A phenylalanine on a helix of the Klebsiella DinI-like family protein lay at the center of this binding site, with hydrophobic neighbors beside it and glutamates around the rim. The binder was a nanobody. Every structure and binding verdict here came from computation, and none from experiment.

Target sequence: MDIVINVQKSLVEEVAPGKVEVYIAELKNRLALFYPSAEITVTAEERRNYIKVNDPVNITDEQTVSTITDEIFNSGEWRYL

Starting nanobody: QLQLVETGGGLVKPGGSLRLSCVVSGFNIRTYPMAWVRQAPGKELEWVSTILSLRGITYYEDSVRGRFTISTDNAKNTLYLQMSSLKPEDTAVYYCARVREFDPSRGGVYDPWGQGTQVTVSS

This is the structural model for those sequences.
Amino acid sequence: MDIVINVQKSLVEEVAPGKVEVYIAELKNRLALFYPSAEITVTAEERRNYIKVNDPVNITDEQTVSTITDEIFNSGEWRYL
Amino acid sequence: QLQLVETGGGLVKPGGSLRLSCVVSGFNIRTYPMAWVRQAPGKELEWVSTILSLRGITYYEDSVRGRFTISTDNAKNTLYLQMSSLKPEDTAVYYCARVREFDPSRGGVYDPWGQGTQVTVSS
Repeated sequence: MDIVINVQKSLVEEVAPGKVEVYIAELKNRLALFYPSAEITVTAEERRNYIKVNDPVNITDEQTVSTITDEIFNSGEWRYL
Repeated sequence: QLQLVETGGGLVKPGGSLRLSCVVSGFNIRTYPMAWVRQAPGKELEWVSTILSLRGITYYEDSVRGRFTISTDNAKNTLYLQMSSLKPEDTAVYYCARVREFDPSRGGVYDPWGQGTQVTVSS
């Protein structure tokens, strides 16, 4: 299973200036806790947000990854790391 | 400001049941794997169970499988451990913990974890 995520830099900078690298590291770390066997790639670019799950174990895996990602961003804990 | 408060421990006879609760404040339990760990007197910490709420997945240490059930109420930000068919070897302080990192040399990394609740199984 392979998880590929692009994070739109401007969305992160708007809520937490200077925290883009902290956010993508935290996102990668927490996703790895939920999906320890997955290869996870998280990048931050000016392009819009993007999530793709290749070779899912469960048909719902992409929706679950999207939900986890949204919950991590909205939780806000990462802004204070 | 992060706080985990375990309750529900007590003295119970072999074969009895207890339900442990862990009320969490300062973070959302659903965005982390959450665990129960225990420590018997003079022994090392022992992992008991882990739940991945958003995946709907539970894991159990072999000696408790079929007797213990981990669950969450995400709306109340509360973690539970339902224990049944209790044995004297289950006697320990039980801790609720957030799984923070996987460390292959040490197993999971827990941060934070609570003060614990004593479970005593004795005749």

Numbering is sequential along each chain, not by an antibody scheme. That phenylalanine, target F34, met binder P33 from CDR1 and L52 and R55 from CDR2. Each mutant was compared with the parent sequence, the best design up to that point. All swaps were in the binder.

## L52F and F102V

Binder L52 rested against target F34, while F102 in CDR3 grazed target L33. Predicted binding was weaker with the swaps. Both new side chains kept those contacts, and others appeared, including a hydrogen bond from binder Y32 to target E26, so the contacts did not explain the loss.

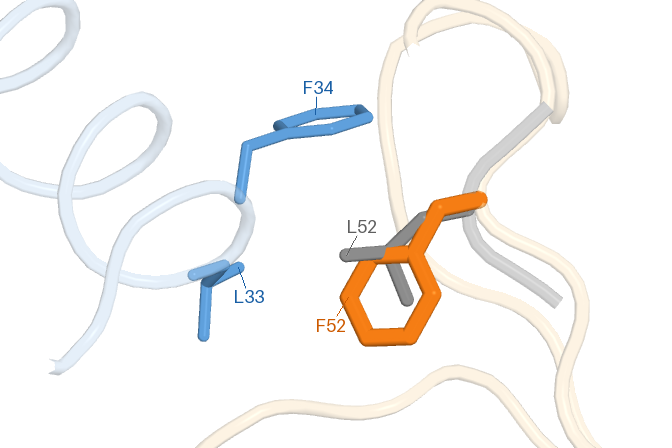
L52F beside target L33 and F34, with the old side chain gray, the new one orange and target residues blue. Here and below, any dashes link polar atoms that lie close in one sampled model; only those that persist from model to model count as bonds in the text.

## R30S and T31V

In CDR1, binder R30 formed a salt bridge with target E71, while T31 lay against E71 and hydrogen-bonded to the target's own R30. Predicted binding was about unchanged, and the parent sequence stayed. S30 only brushed target F34, but V31 packed against target I68 and E71. The added hydrophobic contact may have offset the lost polar ones.

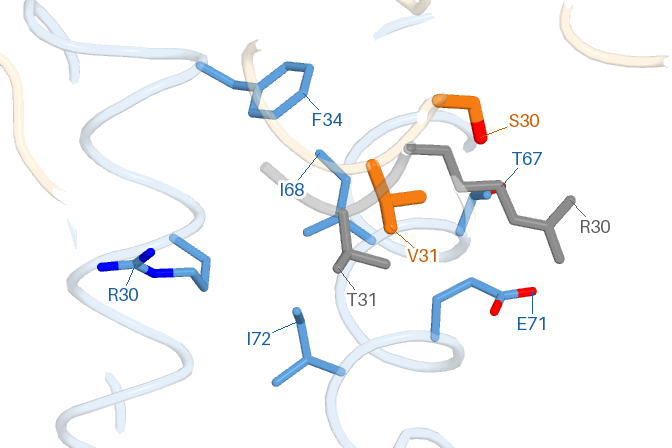
R30S and T31V near target R30, F34, I68 and E71.

## Y32K and R100P

Binder Y32 in CDR1 leaned on target R30 and hydrogen-bonded to E77, and binder R100 in CDR3 paired with target E26. This mutant was predicted to bind far worse. It could not be placed reliably, perhaps because lysine brought a positive charge toward target R30 while proline removed a salt bridge and constrained the loop.

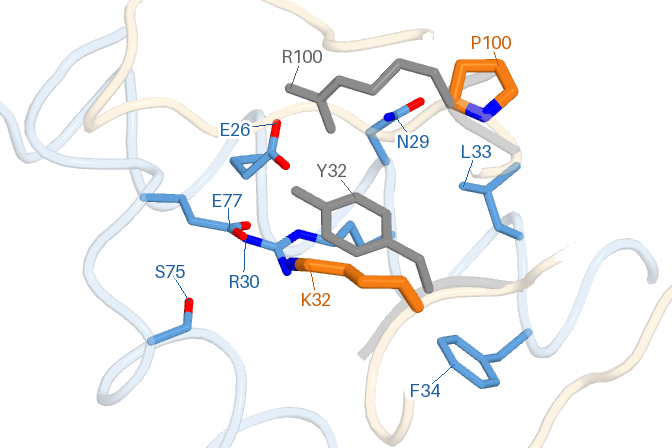
Y32K and R100P laid onto the parent's pose, near target E26, R30 and E77.

## T31N and R98Q

Binder T31 contacted target R30 and E71, whereas R98 in CDR3 just reached target E77. The result was a poorer predicted binder with an uncertain position. Losing threonine's branched shape, or a positive charge near the acidic rim, could have been responsible.

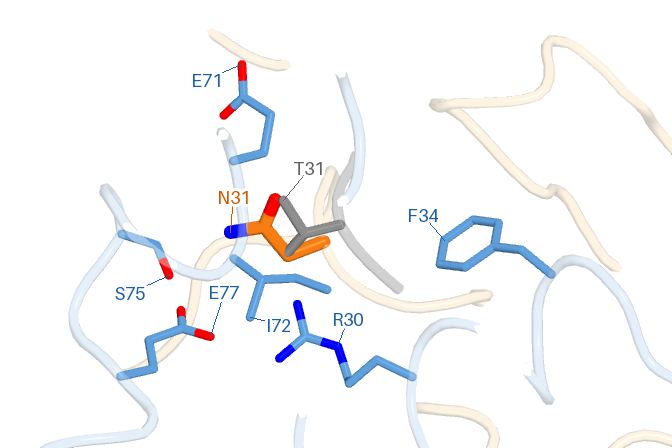
T31N among target R30, F34, E71 and E77.

## R30S and T31S

Serines replaced binder R30 and T31, both of which touched target E71. By the model, the mutant was far less likely to bind, and no dependable pose emerged. It differed from the tolerated R30S and T31V pair only at position 31. This suggested that the position needed the packing of a branched side chain more than a hydroxyl alone.

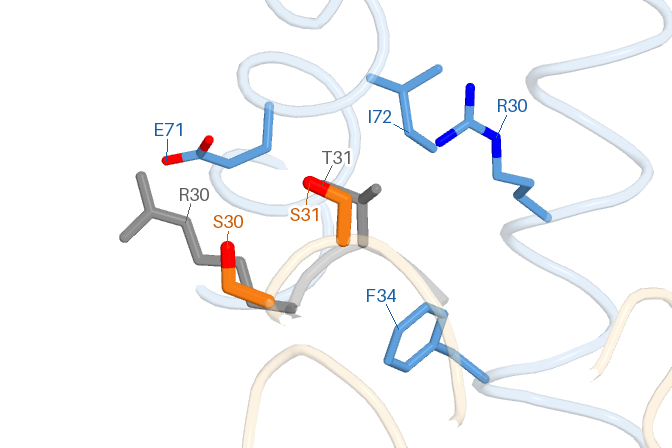
R30S and T31S laid onto the parent's pose, near target R30, F34 and E71.

## T31N and Y32K

Binder T31 and Y32 both touched target R30, and also reached target E71 and E77, respectively. Replacing them was computed to be highly unfavorable, and the complex was left unresolved. Both swaps had appeared in earlier losses, consistent with a need for threonine's shape or tyrosine's ring, though neither was tested alone.

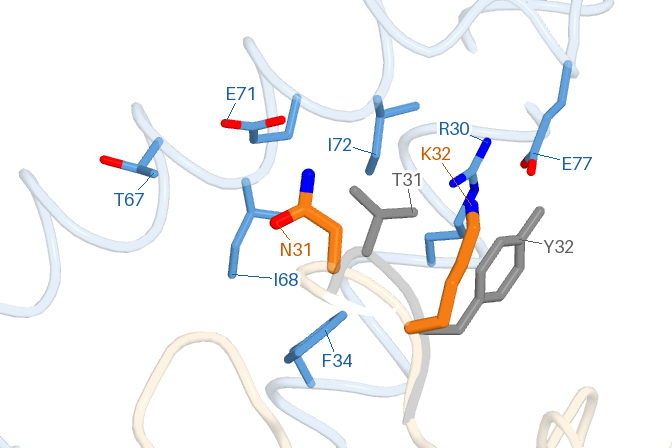
T31N and Y32K laid onto the parent's pose, near target R30, E71 and E77.

## R30T and L52F

Binder R30 paired with target E71, and binder L52 sat against target F34. Predicted binding became much weaker, with no trustworthy placement. L52F had now featured in two losses, hinting that a rigid ring fitted less well than leucine, although its partner swaps may have contributed.

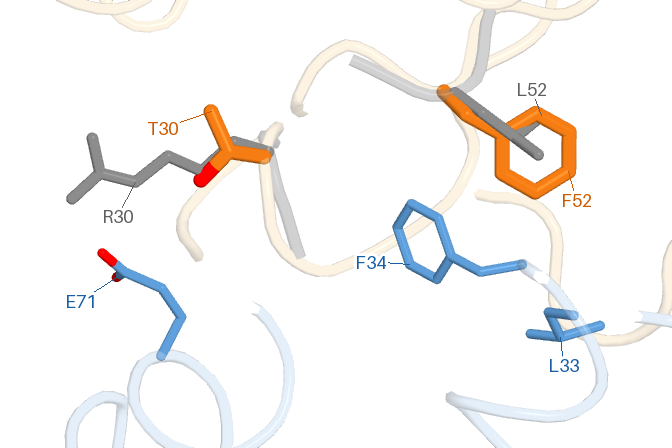
R30T and L52F laid onto the parent's pose, near target L33, F34 and E71.

## R30N and R55L

Binder R55 lay along target F34 and Y35 and hydrogen-bonded to the F34 backbone. It was swapped along with binder R30, the partner of target E71. The mutant was predicted to bind worse. Its contacts could not be read with confidence, but a leucine side chain cannot donate that hydrogen bond, which was one plausible cost.

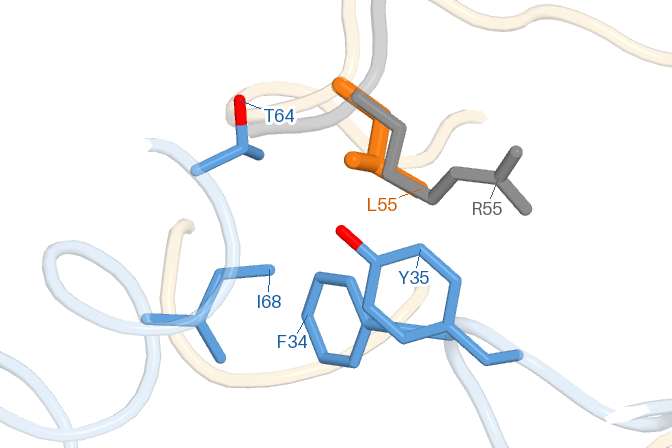
R55L near target F34, Y35, T64 and I68.

## R55I and V99Y

Isoleucine replaced binder R55 beside target F34 and Y35, and tyrosine replaced V99, a CDR3 residue that skimmed target L33. The model rated this mutant less likely to bind and gave no firm pose. Position 55 again lacked a side-chain donor, and tyrosine may also have crowded CDR3.

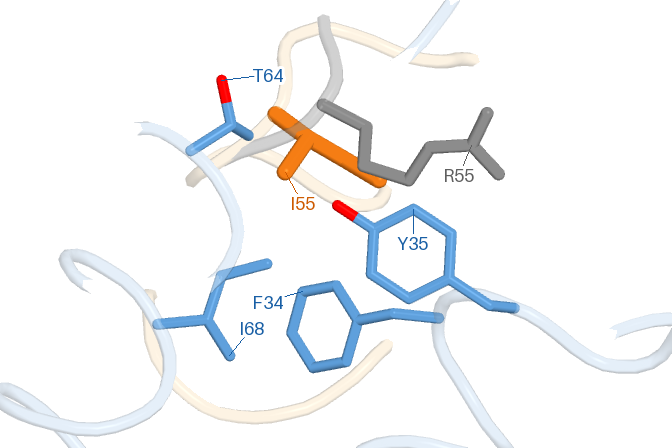
R55I near target F34, Y35, T64 and I68.

## R30Y and S53T

Binder R30 bridged to target E71, while S53 in CDR2 had no lasting target contact. The swaps were computed to be unfavorable. Y30 lay against target E71 without the charge pairing, and T53 made glancing contact with target F34. The bulky ring or the added methyl may have fitted poorly.

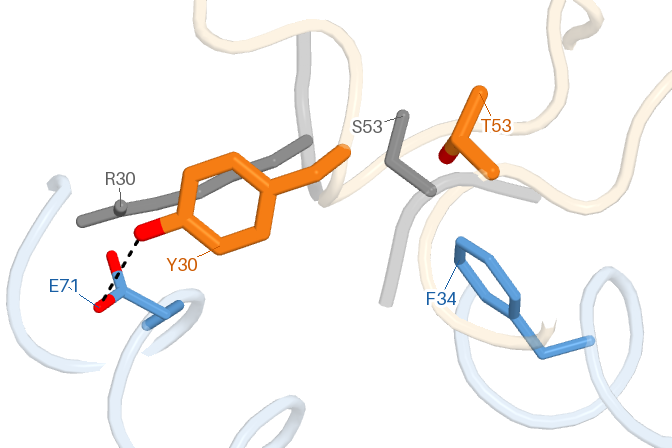
R30Y and S53T beside target F34 and E71.

## T31R and R100K

Binder T31 sat against target R30 and E71, and binder R100 paired with target E26. Predicted binding was weaker, and the arrangement became uncertain. A long cation at position 31 may have been repelled by target R30, while lysine at 100 kept the charge but lacked arginine's reach and forked tip.

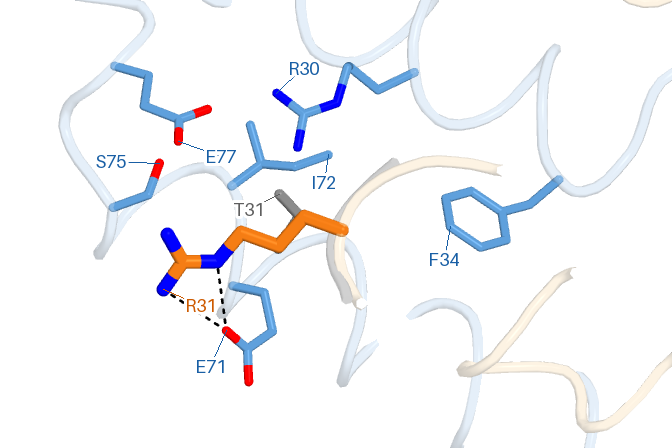
T31R among target R30, F34, E71 and E77.

## R30L and R55K

This mutant changed binder R30, paired with target E71, and binder R55, bonded to the target F34 backbone. It was a poorer predicted binder. L30 only grazed target F34, yet K55 preserved arginine's hydrogen bond and packing, and binder T31 and L54 gained contacts. Beyond the missing salt bridge, whose loss had been tolerated once, the contacts offered no explanation.

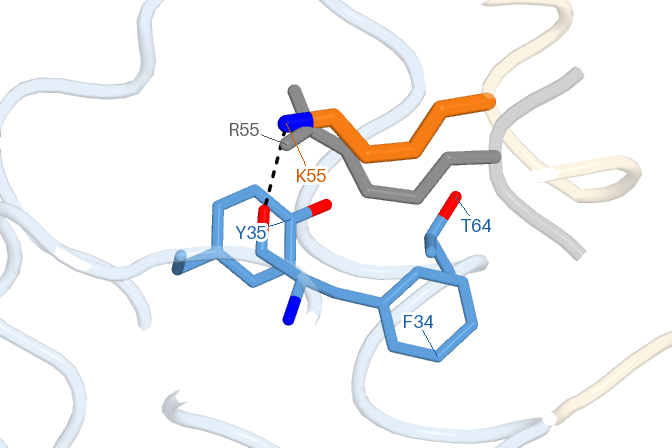
R55K beside target F34, Y35 and T64.

## N28V and Y32L

Binder N28 in CDR1 had no consistent target partner, whereas Y32 engaged target R30 and E77. The mutant was predicted to bind far worse and could not be positioned reliably. Every mutant lacking Y32 had suffered a large loss, suggesting that its ring and hydroxyl mattered, though another swap always came along.

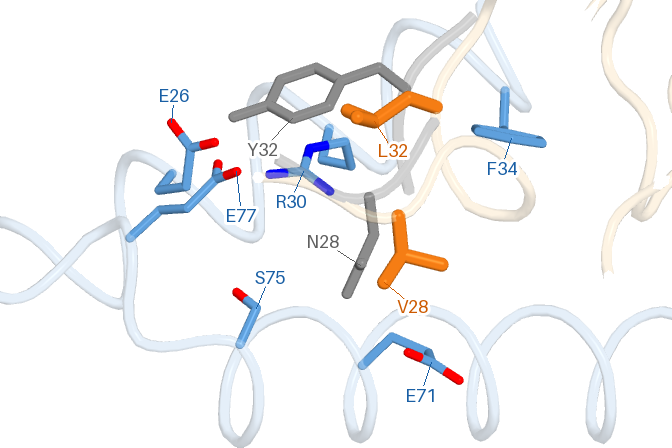
N28V and Y32L near target R30, E71 and E77.

## R30S and F102Y

Binder R30 held the salt bridge to target E71, and binder F102 lightly touched target L33. Predicted binding was stronger, and this mutant became the parent sequence. S30 and Y102 merely brushed target F34 and L33, respectively. However, binder T31 gained a hydrogen bond to target E71, and L54 in CDR2 settled against target T67. The loops may have seated better, but similar gains had accompanied the weaker R30L and R55K mutant, so these contacts were at most a partial explanation.

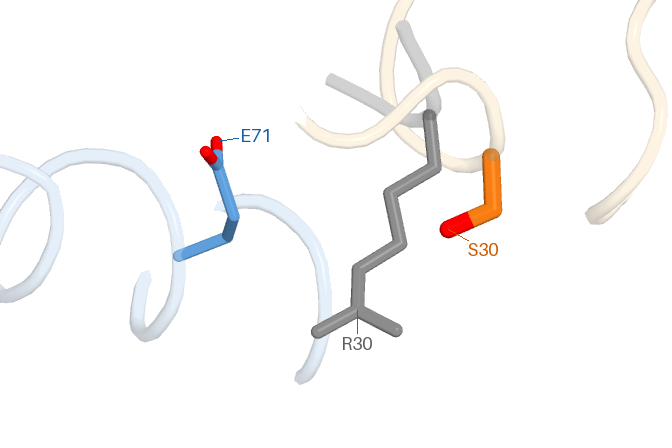
R30S beside target E71.

## E101Y and G108S

In CDR3, E101 skimmed target N29 and L33, and binder G108 made no regular contact. The pair gave a better predicted binder and was carried forward. Y101 touched the same residues just as lightly and S108 stayed clear, while binder V99 now packed against target L33. Removing a negative charge near an acidic surface may have helped, as may stiffening the loop by replacing glycine.

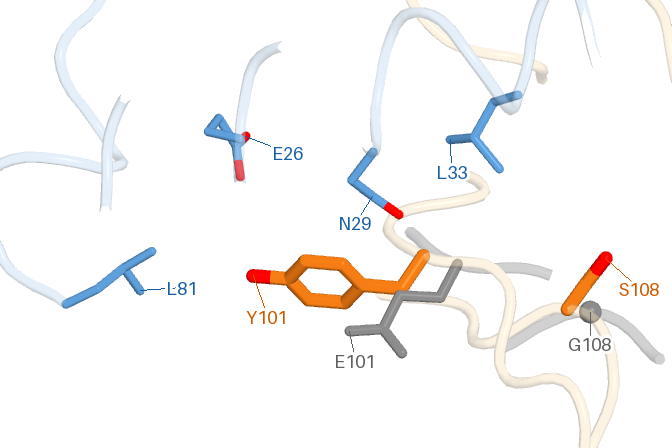
E101Y and G108S with target E26, N29, L33 and L81.

## N28T and V109L

Neither N28 in CDR1 nor V109 in CDR3 steadily contacted the target. By the model, the mutant was more likely to bind, so it became the parent sequence. T28 just reached target E71, and L109 found no steady partner. Binder T31 gained packing with target I68, while binder V99 lost its packing with target L33. A subtle shift of the loops was a possible cause.

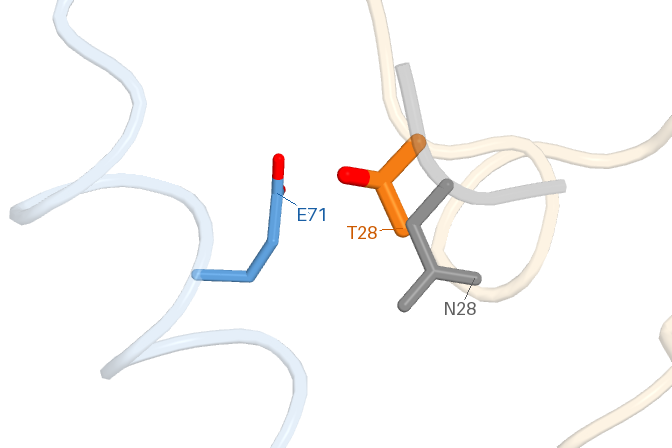
N28T beside target E71.

## T28N and P33A

Binder T28 grazed target E71, and binder P33 nestled against target L33 and F34. The swaps were computed to be strongly unfavorable and were dropped. N28 lost touch with the target, and A33 scarcely reached target F34. Binder T31 also lost its hydrogen bond to target E71, and binder R100 lost a backbone hydrogen bond to target N29 and a salt bridge with E77. Since N28 had served in earlier parents, losing proline's packing and rigidity was the likelier main cause, though it was not isolated.

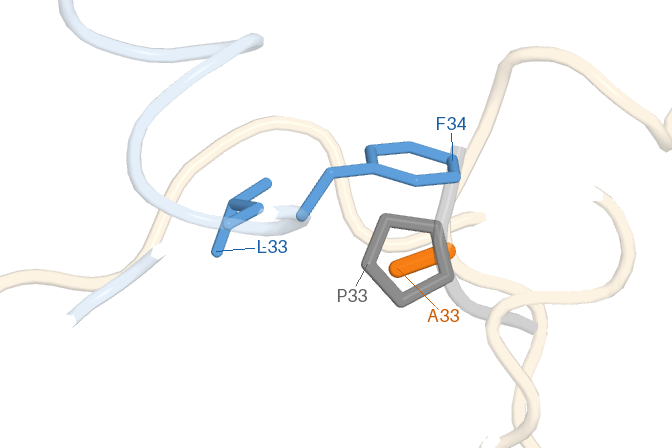
P33A beside target L33 and F34.

## T28D and R55I

Binder T28 lay at the edge of target E71, while binder R55 engaged target F34 and Y35. Predicted binding was far weaker. I55 still packed against target F34 but lost the backbone hydrogen bond and the Y35 contact, and D28 had no stable contact. Binder T31 and R100 also let go of target I68 and N29, respectively. The missing donor, and perhaps repulsion between aspartate and target E71, could have loosened the interface.

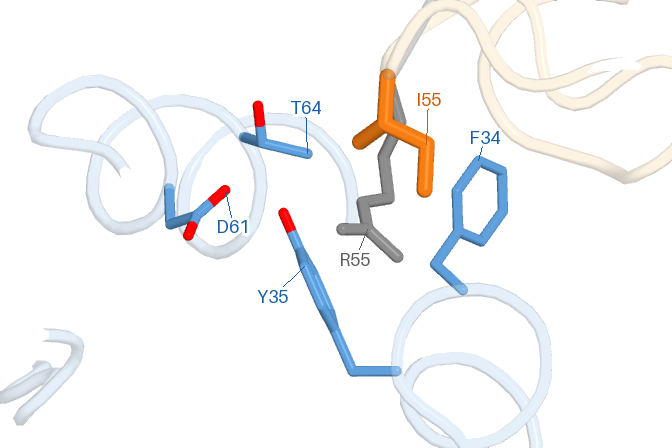
R55I near target F34, Y35, D61 and T64.

## What this target wanted

The best design carried N28T, R30S, E101Y, F102Y, G108S and V109L. It was predicted to bind far better than the start, with a confidently modelled interface.

Final sequence: QLQLVETGGGLVKPGGSLRLSCVVSGFTISTYPMAWVRQAPGKELEWVSTILSLRGITYYEDSVRGRFTISTDNAKNTLYLQMSSLKPEDTAVYYCARVRYYDPSRGSLYDPWGQGTQVTVSS

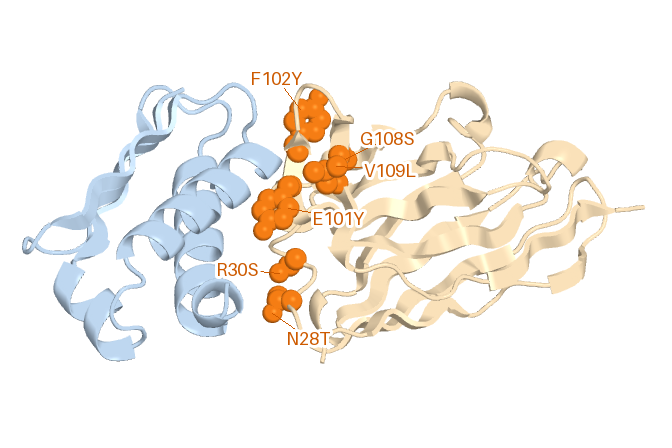
The final complex, with the target pale blue, the binder pale orange and side chains that differ from the start as orange spheres.

The predictions favored compact hydrophobic side chains over the target's central patch: binder P33 against target L33 and F34, binder L52 against target F34, and binder L54 against target T64, T67 and I68. Around these, they favored a small branched residue at binder position 31, a tyrosine at 32 to engage target R30 and E77, and an arginine at 55 to reach the target F34 backbone. Binder R98 and R100 met the acidic rim at target E77, with R100 also bridging to target E26 despite the like charge of target R30 nearby. Binder Y101 ended up against target N29.

Predicted gains came from paired swaps at the margins, including serine in place of the salt-bridging arginine at binder position 30. The model disfavored mutants that put serine, asparagine or arginine at 31, enlarged L52, or replaced Y32, P33, R55 or R100, even when lysine preserved an arginine's charge.